# Nanobody mutations against quinol monooxygenase YgiN

Target, quinol monooxygenase YgiN from Bacillales: MLTIIAKMIAKEGKEEETFQVLKKLIKPTQEEDGNILYNLHRQPDNPKAFFFYEVWASEEAFQAHTQSEHILRYREKMSDLLDEREVYPLSKID

Starting nanobody, numbered sequentially rather than by an antibody scheme: DVQLVESGGGLVQPGGSLRLSCAASESRGNINFMAWYRQGPGEQRELVAVIYFSGSVNYADSVKGRFTISRDNAKNMVYLLMSNLRPEDTAVYYCNRLFSIPWGQGTQVTVSS

Predicted complex (target, then binder):
Amino acid sequence: MLTIIAKMIAKEGKEEETFQVLKKLIKPTQEEDGNILYNLHRQPDNPKAFFFYEVWASEEAFQAHTQSEHILRYREKMSDLLDEREVYPLSKID
Amino acid sequence: DVQLVESGGGLVQPGGSLRLSCAASESRGNINFMAWYRQGPGEQRELVAVIYFSGSVNYADSVKGRFTISRDNAKNMVYLLMSNLRPEDTAVYYCNRLFSIPWGQGTQVTVSS
Repeated sequence: MLTIIAKMIAKEGKEEETFQVLKKLIKPTQEEDGNILYNLHRQPDNPKAFFFYEVWASEEAFQAHTQSEHILRYREKMSDLLDEREVYPLSKID
Repeated sequence: DVQLVESGGGLVQPGGSLRLSCAASESRGNINFMAWYRQGPGEQRELVAVIYFSGSVNYADSVKGRFTISRDNAKNMVYLLMSNLRPEDTAVYYCNRLFSIPWGQGTQVTVSS
């Protein structure tokens, strides 16, 4: 099991476009083999901040995800939309 | 925020070798999902090598067998060992956490006779 937190901070004035782009990733990603969870969150007090909470069956499933068409298309737009993106791989400790 | 600084680029002849280094600029940062990218003249930035949390690695087809990504957690460093270099490997090389922004300035590698 691999848990991922992905943080995205939209550029000033790009908040709504970023939301629409990120929202389009949800259904295709949930349909991928080995996706267990893929939820988009928005920080209540910061409209520029978006978080994906992700659970993958394996690192290999996540690797395949990073090469998917919907992620590659998102990656083309990432530098125009975001000031910051970070990926945090996590191990569940319970 | 932790800054990542690329170094080790330079001019090298075809068939030569270089080792690129990527250092975190502050105390121990998260280097568990790290990647090297490159951007040649007039080209899009491409993923070259990635090292995952488990230590497993993946490479672009164009560099398989010639490049090696590695990680030194004690020194908070990520490396790209490039061997048997070709003119097509000429690019600015960037390190980053996988799929992260912003980008650093990168380090120039030029392969020319």

All structures and binding effects here come from prediction, not from laboratory tests.

## Candidate 1: N30E/Y52H/I101T/P102T

With N30E/Y52H/I101T/P102T, the binder is predicted to bind more loosely. No reliable pose emerges. Originally, binder Tyr52 rests against target Glu59 and Gln63, while binder Ile101 nestles among target Met78 and Leu82 through Arg85. Polar threonine may suit that partly hydrophobic site poorly, but the mutations cannot be judged separately.

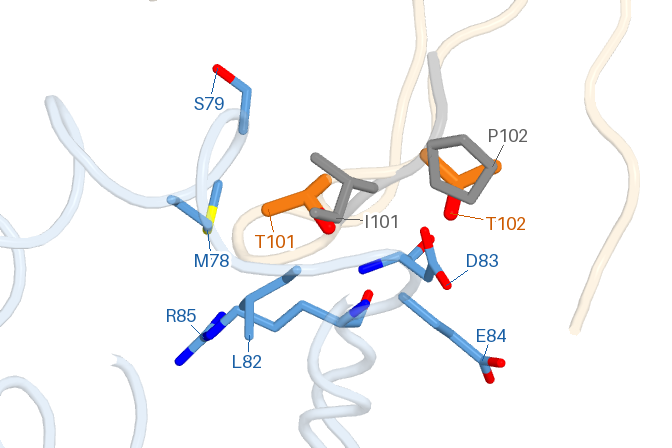
I101T and P102T, overlaid on the earlier pose near target Met78, Leu82 and Asp83, with old side chains gray, new ones orange and target residues blue. Each close-up shows one of several predicted models, with close polar atoms joined by dashes; some don't hold up in repeat predictions, and the text doesn't count them.

## Candidate 2: S54Y/S56V

If the binder takes on S54Y/S56V, its predicted engagement is preserved. The serines' side-chain hydrogen bonds to target Glu59 and Gln63 give way to packing against Glu59, and both new residues make backbone hydrogen bonds to it. The exchange appears even, so the starting design stays.

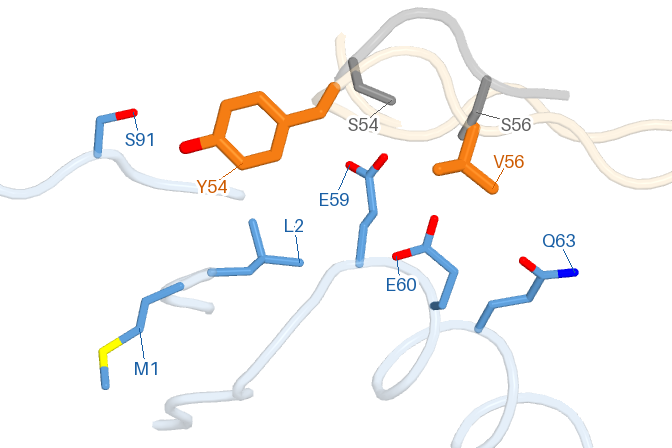
S54Y and S56V near target Glu59 and Gln63.

## Candidate 3: F99D

Were the binder to take on F99D, the expected result would be improved binding. In CDR3, Phe99 lies against target Thr66 and Arg75. Aspartate instead forms a salt bridge with Arg75, touches Met78 and keeps the backbone hydrogen bond to Arg85.

Binder Leu98 and Ser100 gain hydrogen bonds to target Arg85 and Glu86, respectively, although binder Phe33 and Phe53 lose some packing. Pairing with the arginine's charge plausibly drives the gain. This becomes the running best.

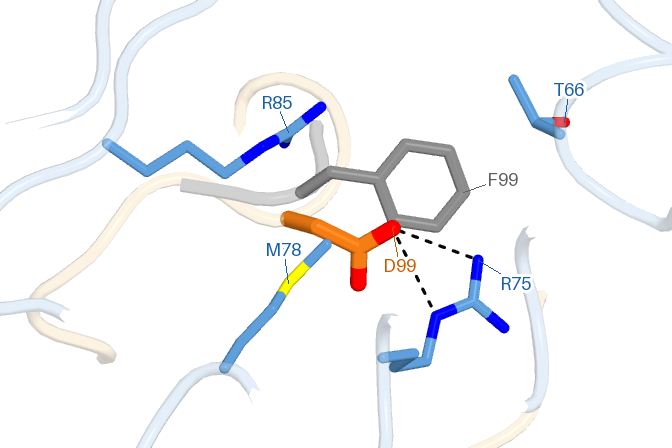
F99D with target Thr66, Arg75, Met78 and Arg85.

## Candidate 4: R28H/Y52Q/S100R/I101P

Calculations indicate that R28H/Y52Q/S100R/I101P strongly disfavors complex formation. The binder finds no dependable placement. Ile101 in the running best pairs its backbone with that of target Arg85, and proline has no amide hydrogen to offer such a pairing. That is one possible cause, alongside the loss of the binder's Tyr52 ring and Ser100 hydroxyl.

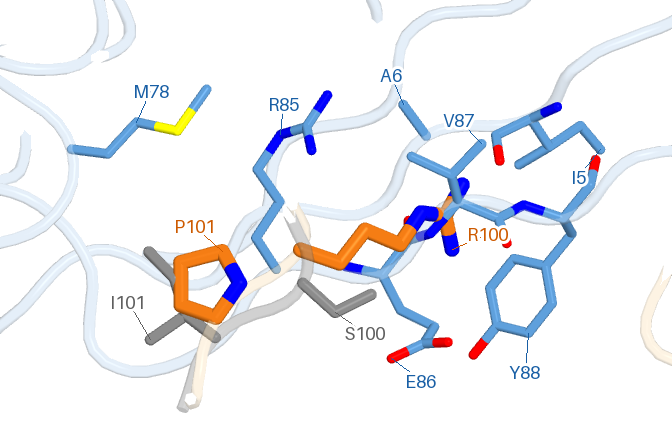
I101P and S100R, overlaid on the earlier pose near target Met78, Arg85 and Glu86.

## Candidate 5: Y52R/S54Y/D99E/S100R

Y52R/S54Y/D99E/S100R probably impairs binding severely, according to the model. The pose is too uncertain to read contacts from. Glutamate retains binder Asp99's charge, but its extra length may misalign it with target Arg75. The new arginines could also disturb contacts at target Gln63 and Glu86.

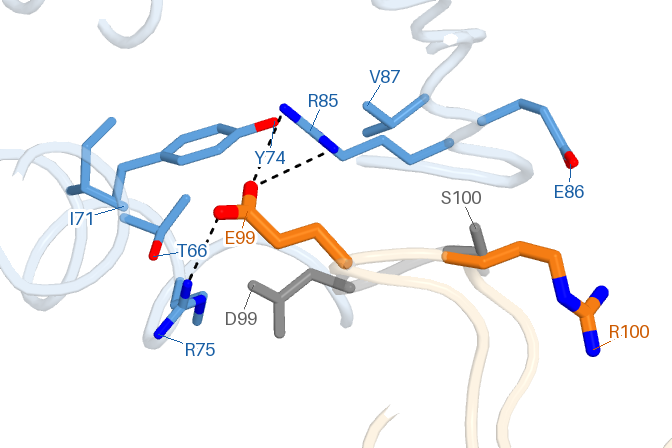
D99E and S100R near target Arg75, Arg85 and Glu86.

## Candidate 6: F33Y/Y52W/R97N/I101T

The F33Y/Y52W/R97N/I101T variant's predicted affinity sinks far below the running best. Its placement is unresolved. Neutral asparagine cannot reproduce binder Arg97's salt bridge with target Glu86, and F33Y adds a hydroxyl to a ring that sits against nonpolar target Phe62 and Pro89. Either could contribute, as could the other mutations.

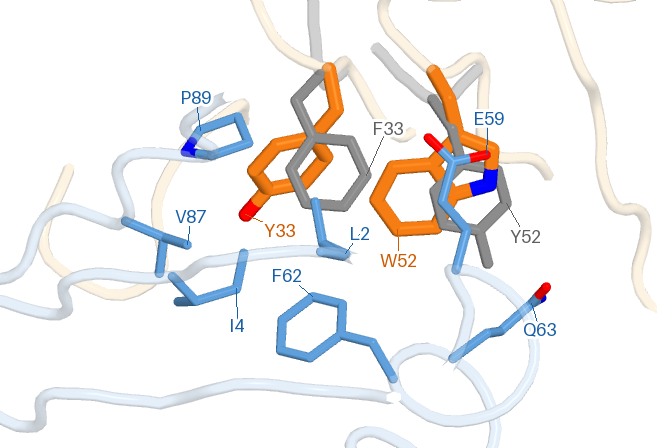
Y52W and F33Y, overlaid on the earlier pose near target Glu59, Phe62 and Pro89.

## Candidate 7: Y52N/L98G/D99E/S100V

With Y52N/L98G/D99E/S100V, the binder is predicted to bind much more loosely. No trustworthy complex is modelled. Glycine removes the binder Leu98 side chain from target Phe62 and Val87 and may loosen CDR3, while valine cannot supply binder Ser100's hydrogen bond to target Glu86. Their individual costs are unknown.

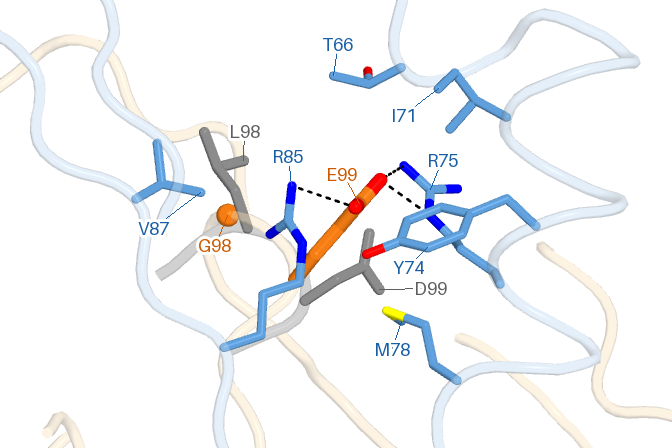
D99E and L98G near target Arg75, Arg85 and Val87.

## Candidate 8: F53L/S56T

If the binder takes on F53L/S56T, its predicted engagement is enhanced. In CDR2, Thr56 hydrogen-bonds to target Glu59, which Ser56 only grazes in the running best. Leu53 gives up Phe53's backbone bond to that glutamate.

Binder Phe33 regains target Ile4 and binder Tyr52 reaches target Phe62, while binder Ser100 loses its bond to target Glu86. Closer hydrophobic packing may explain the gain. Both mutations enter the running best.

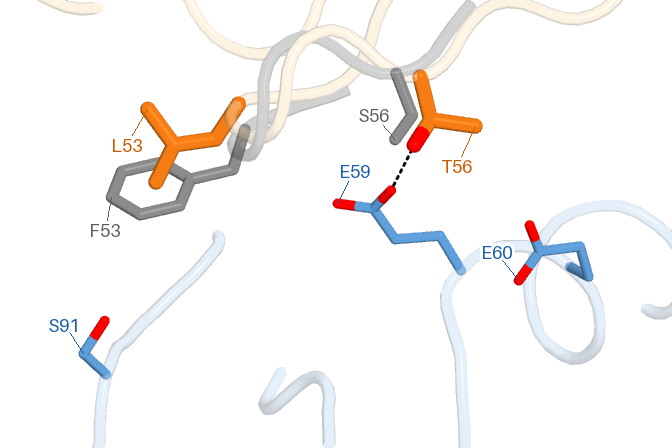
F53L and S56T near target Glu59 and Glu60.

## Candidate 9: F33M/Y52P/S54Q/D99T

Were the binder to take on F33M/Y52P/S54Q/D99T, the expected result would be a large loss of binding. The model cannot settle on a pose. The mutations remove the binder's aromatic rings beside target Phe62 and the charge that pairs with target Arg75, so both parts of the interface may suffer.

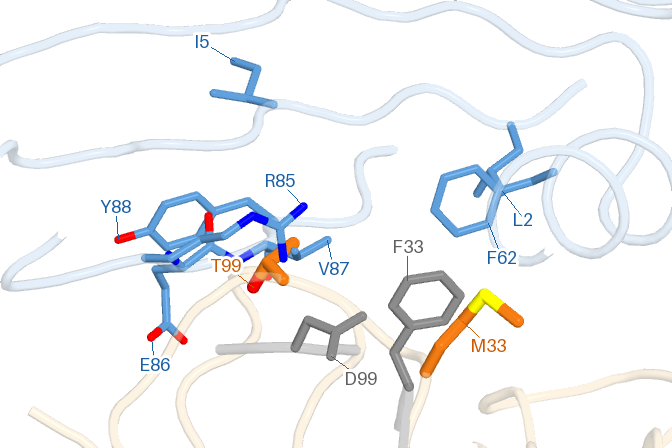
F33M and D99T, overlaid on the earlier pose near target Phe62, Arg85 and Val87.

## Candidate 10: Y52W

Calculations indicate that Y52W is roughly neutral toward complex formation. Like tyrosine, tryptophan lies against target Glu59 and Phe62, but it meets Gln63 through packing instead of a hydrogen bond. Binder Phe33 loses touch with target Ile4. Either large aromatic residue seems to fit, and the running best keeps Tyr52.

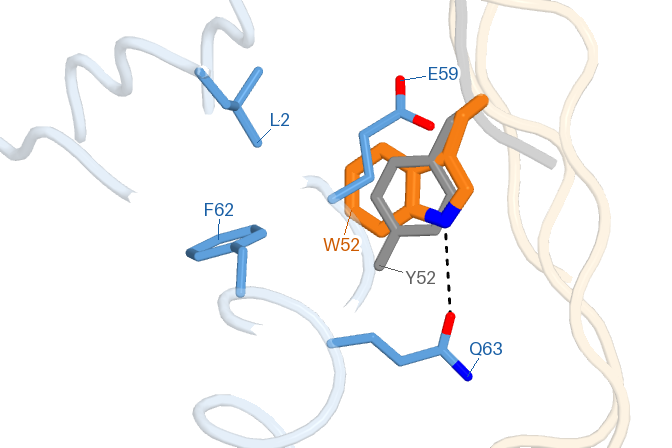
Y52W with target Glu59, Phe62 and Gln63.

## Candidate 11: Y52K/S54L

Y52K/S54L probably impairs binding greatly, according to the model. Binder Lys52 lies beside target Glu59 without forming a salt bridge, and it loses tyrosine's contact with target Phe62 and hydrogen bond to Gln63. Binder Leu54 cannot replace serine's bond to Glu59, and binder Thr56 loses its own. Because Candidate 2 tolerates a change at 54, the missing ring is a reasonable but unproven suspect.

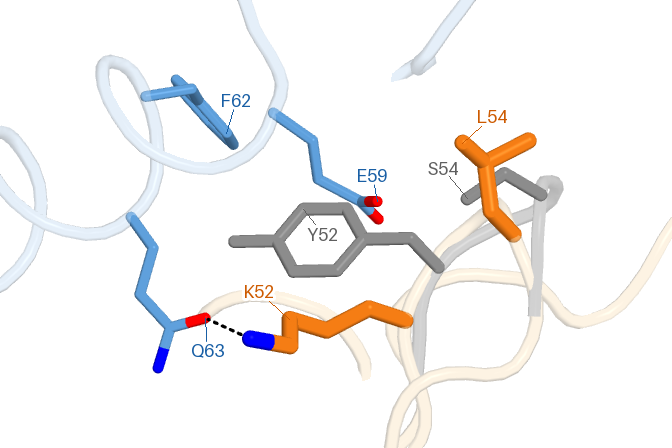
Y52K and S54L with target Glu59, Phe62 and Gln63.

## Candidate 12: F33W/Y52F/R97K/I101V

The F33W/Y52F/R97K/I101V variant's predicted affinity falls far below the running best. Binder Phe52 lacks tyrosine's contact with target Phe62 and bond to Gln63, and the shorter Val101 no longer reaches target Leu82. Yet binder Trp33 spreads onto target Leu2 and Val87 and hydrogen-bonds to Glu59, while binder Lys97 makes a salt bridge with target Glu86. These mixed changes do not explain so large a drop.

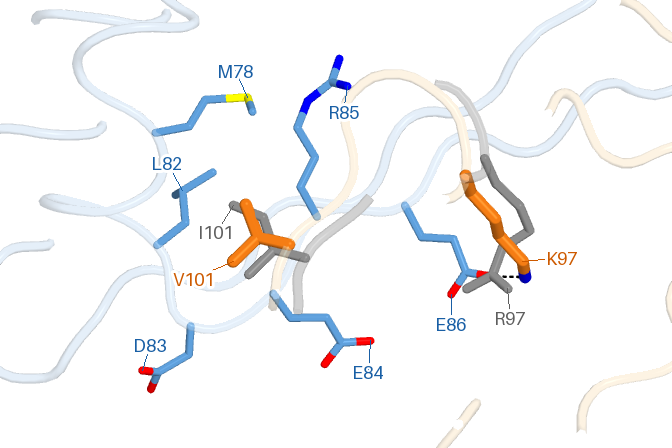
I101V and R97K with target Met78, Leu82 and Glu86.

## Candidate 13: I31R/Y52W/N58S/S100A

With I31R/Y52W/N58S/S100A, the binder is predicted to bind more tightly. Trp52 covers target Glu59, Phe62 and Gln63, and Ser58 drops asparagine's contact with Gln63. Binder Arg31 makes no lasting contact, and Ala100 only skims the target.

Elsewhere, binder Asn32 gains a hydrogen bond to the target Val87 backbone and contact with Pro89. Binder Leu53 makes a backbone bond to target Glu59 as binder Thr56 lets go of it. Since Y52W alone is neutral, the gain presumably needs one or more of its companions, perhaps through repositioned loops. The whole set enters the running best.

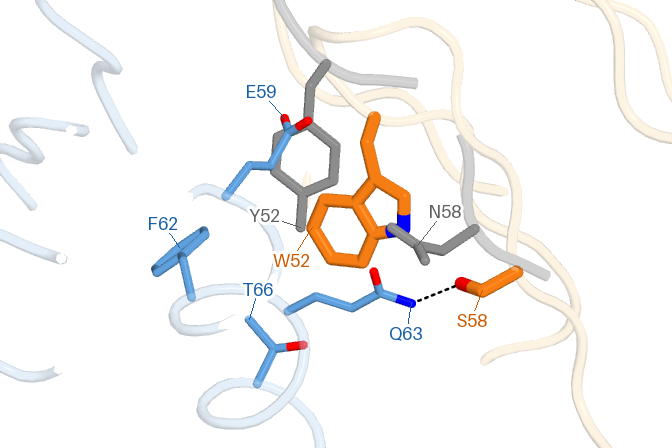
Y52W and N58S near target Glu59, Phe62 and Gln63.

## Candidate 14: N30R

If the binder takes on N30R, its predicted engagement is essentially preserved. Neither side chain at this CDR1 position contacts the target consistently, which may explain the indifference. Binder Leu98 regains target Phe62, while binder Asn32 loses its bond to target Val87. The running best keeps Asn30.

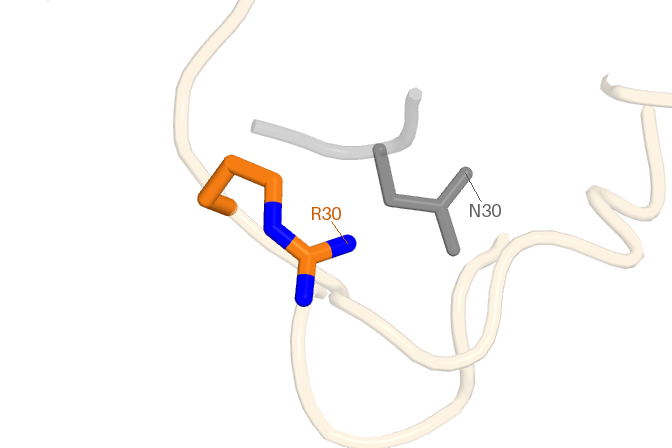
N30R, with the old binder overlaid on the new pose and no target residue close enough to draw.

## Candidate 15: L53I/S58H/R97Y/A100I

Were the binder to take on L53I/S58H/R97Y/A100I, the expected result would be a steep loss of binding. Tyr97 forfeits arginine's salt bridge with target Glu86, and Ile53 loses leucine's contacts with target Glu59 and Pro89. Binder Asn32's hydrogen bond also disappears. New packing by binder His58 on target Gln63 and binder Ile100 on target Glu86 apparently cannot compensate.

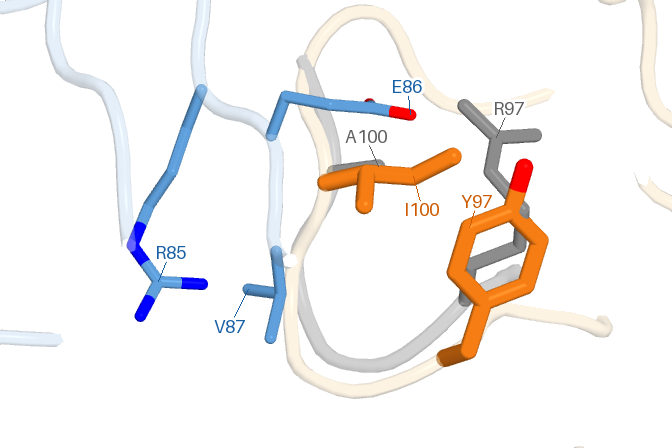
A100I and R97Y near target Arg85, Glu86 and Val87.

## Candidate 16: N32F/V57T

Calculations indicate that N32F/V57T disfavors complex formation. Phenylalanine cannot make binder Asn32's hydrogen bond to the target Val87 backbone, and it also loses contact with target Pro89. Binder position 57 has no stable contact before or after, making N32F the likelier cause.

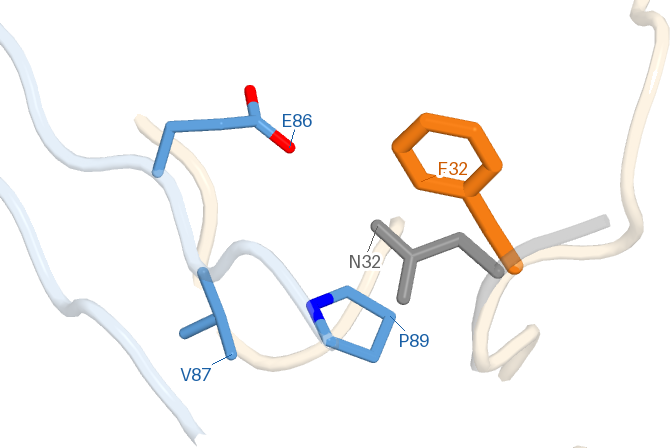
N32F near target Val87 and Pro89.

## Candidate 17: S58G/D99E/I101R/P102F

S58G/D99E/I101R/P102F probably impairs binding heavily, according to the model. No credible pose results. Arginine puts a charge where binder Ile101 meets hydrophobic target Met78 and Leu82, close to positively charged Arg85. That mismatch may matter, as may the longer acid at binder position 99.

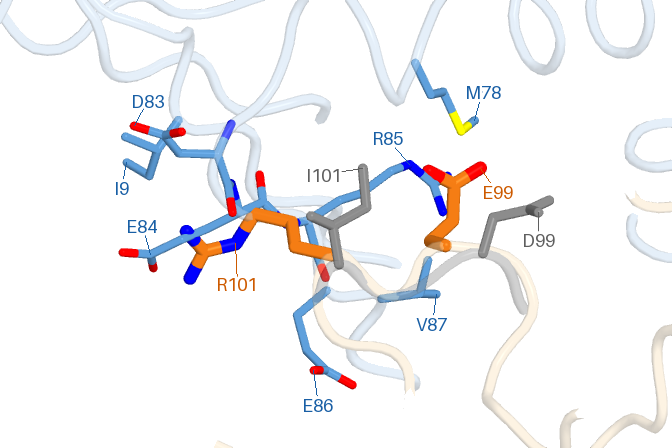
D99E and I101R, overlaid on the earlier pose near target Met78, Glu84 and Arg85.

## Candidate 18: N32I/S58G/L98I/A100S

The N32I/S58G/L98I/A100S variant's predicted affinity drops far below the running best. The binding arrangement is uncertain. Ile32 lacks asparagine's hydrogen-bonding amide, and branching near the backbone at Ile98 might disturb that position's bond to target Arg85. Neither explanation is tested alone.

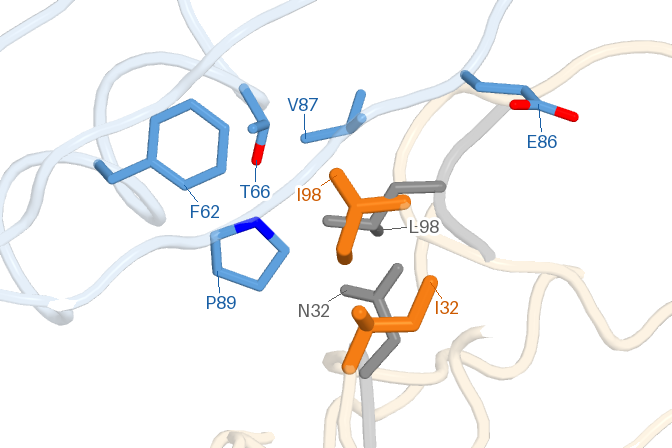
L98I and N32I near target Phe62, Val87 and Pro89.

## What the predictions favor

Candidate 13 is the overall best, carrying I31R/Y52W/F53L/S56T/N58S/F99D/S100A. It is predicted to bind far better than the starting design, with moderate confidence in the modelled interface.

Final sequence: DVQLVESGGGLVQPGGSLRLSCAASESRGNRNFMAWYRQGPGEQRELVAVIWLSGTVSYADSVKGRFTISRDNAKNMVYLLMSNLRPEDTAVYYCNRLDAIPWGQGTQVTVSS

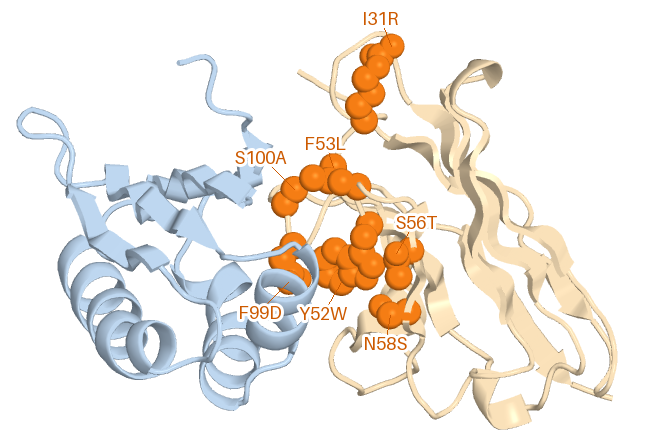
The whole final complex, with the target pale blue, the binder pale orange and side chains that differ from the start as orange spheres.

The predictions favor a CDR3 that follows the target strand around Arg85, with backbone hydrogen bonds from binder positions 98, 99 and 101. Aspartate at 99, opposite target Arg75, is the only improvement traced to a single mutation. Binder Arg97 complements target Glu86, and binder Ile101 supplies a hydrophobic side chain for target Met78 and Leu82.

In CDR1, they favor Phe33 against target Ile4, Phe62, Val87 and Pro89, with polar Asn32 bonding to the Val87 backbone. In CDR2, they favor tyrosine or tryptophan at 52 beside target Phe62 and Gln63, with Leu53 and Ser54 hydrogen-bonding to target Glu59. Binder position 30 tolerates arginine, and 54 and 56 allow some variation.

Changes to avoid include replacing Ile101, lengthening or neutralizing Asp99, removing the charge at 97 or the ring at 52, and making position 32 hydrophobic. Each appears only in combination with other mutations, so these cautions remain inferences from the predictions.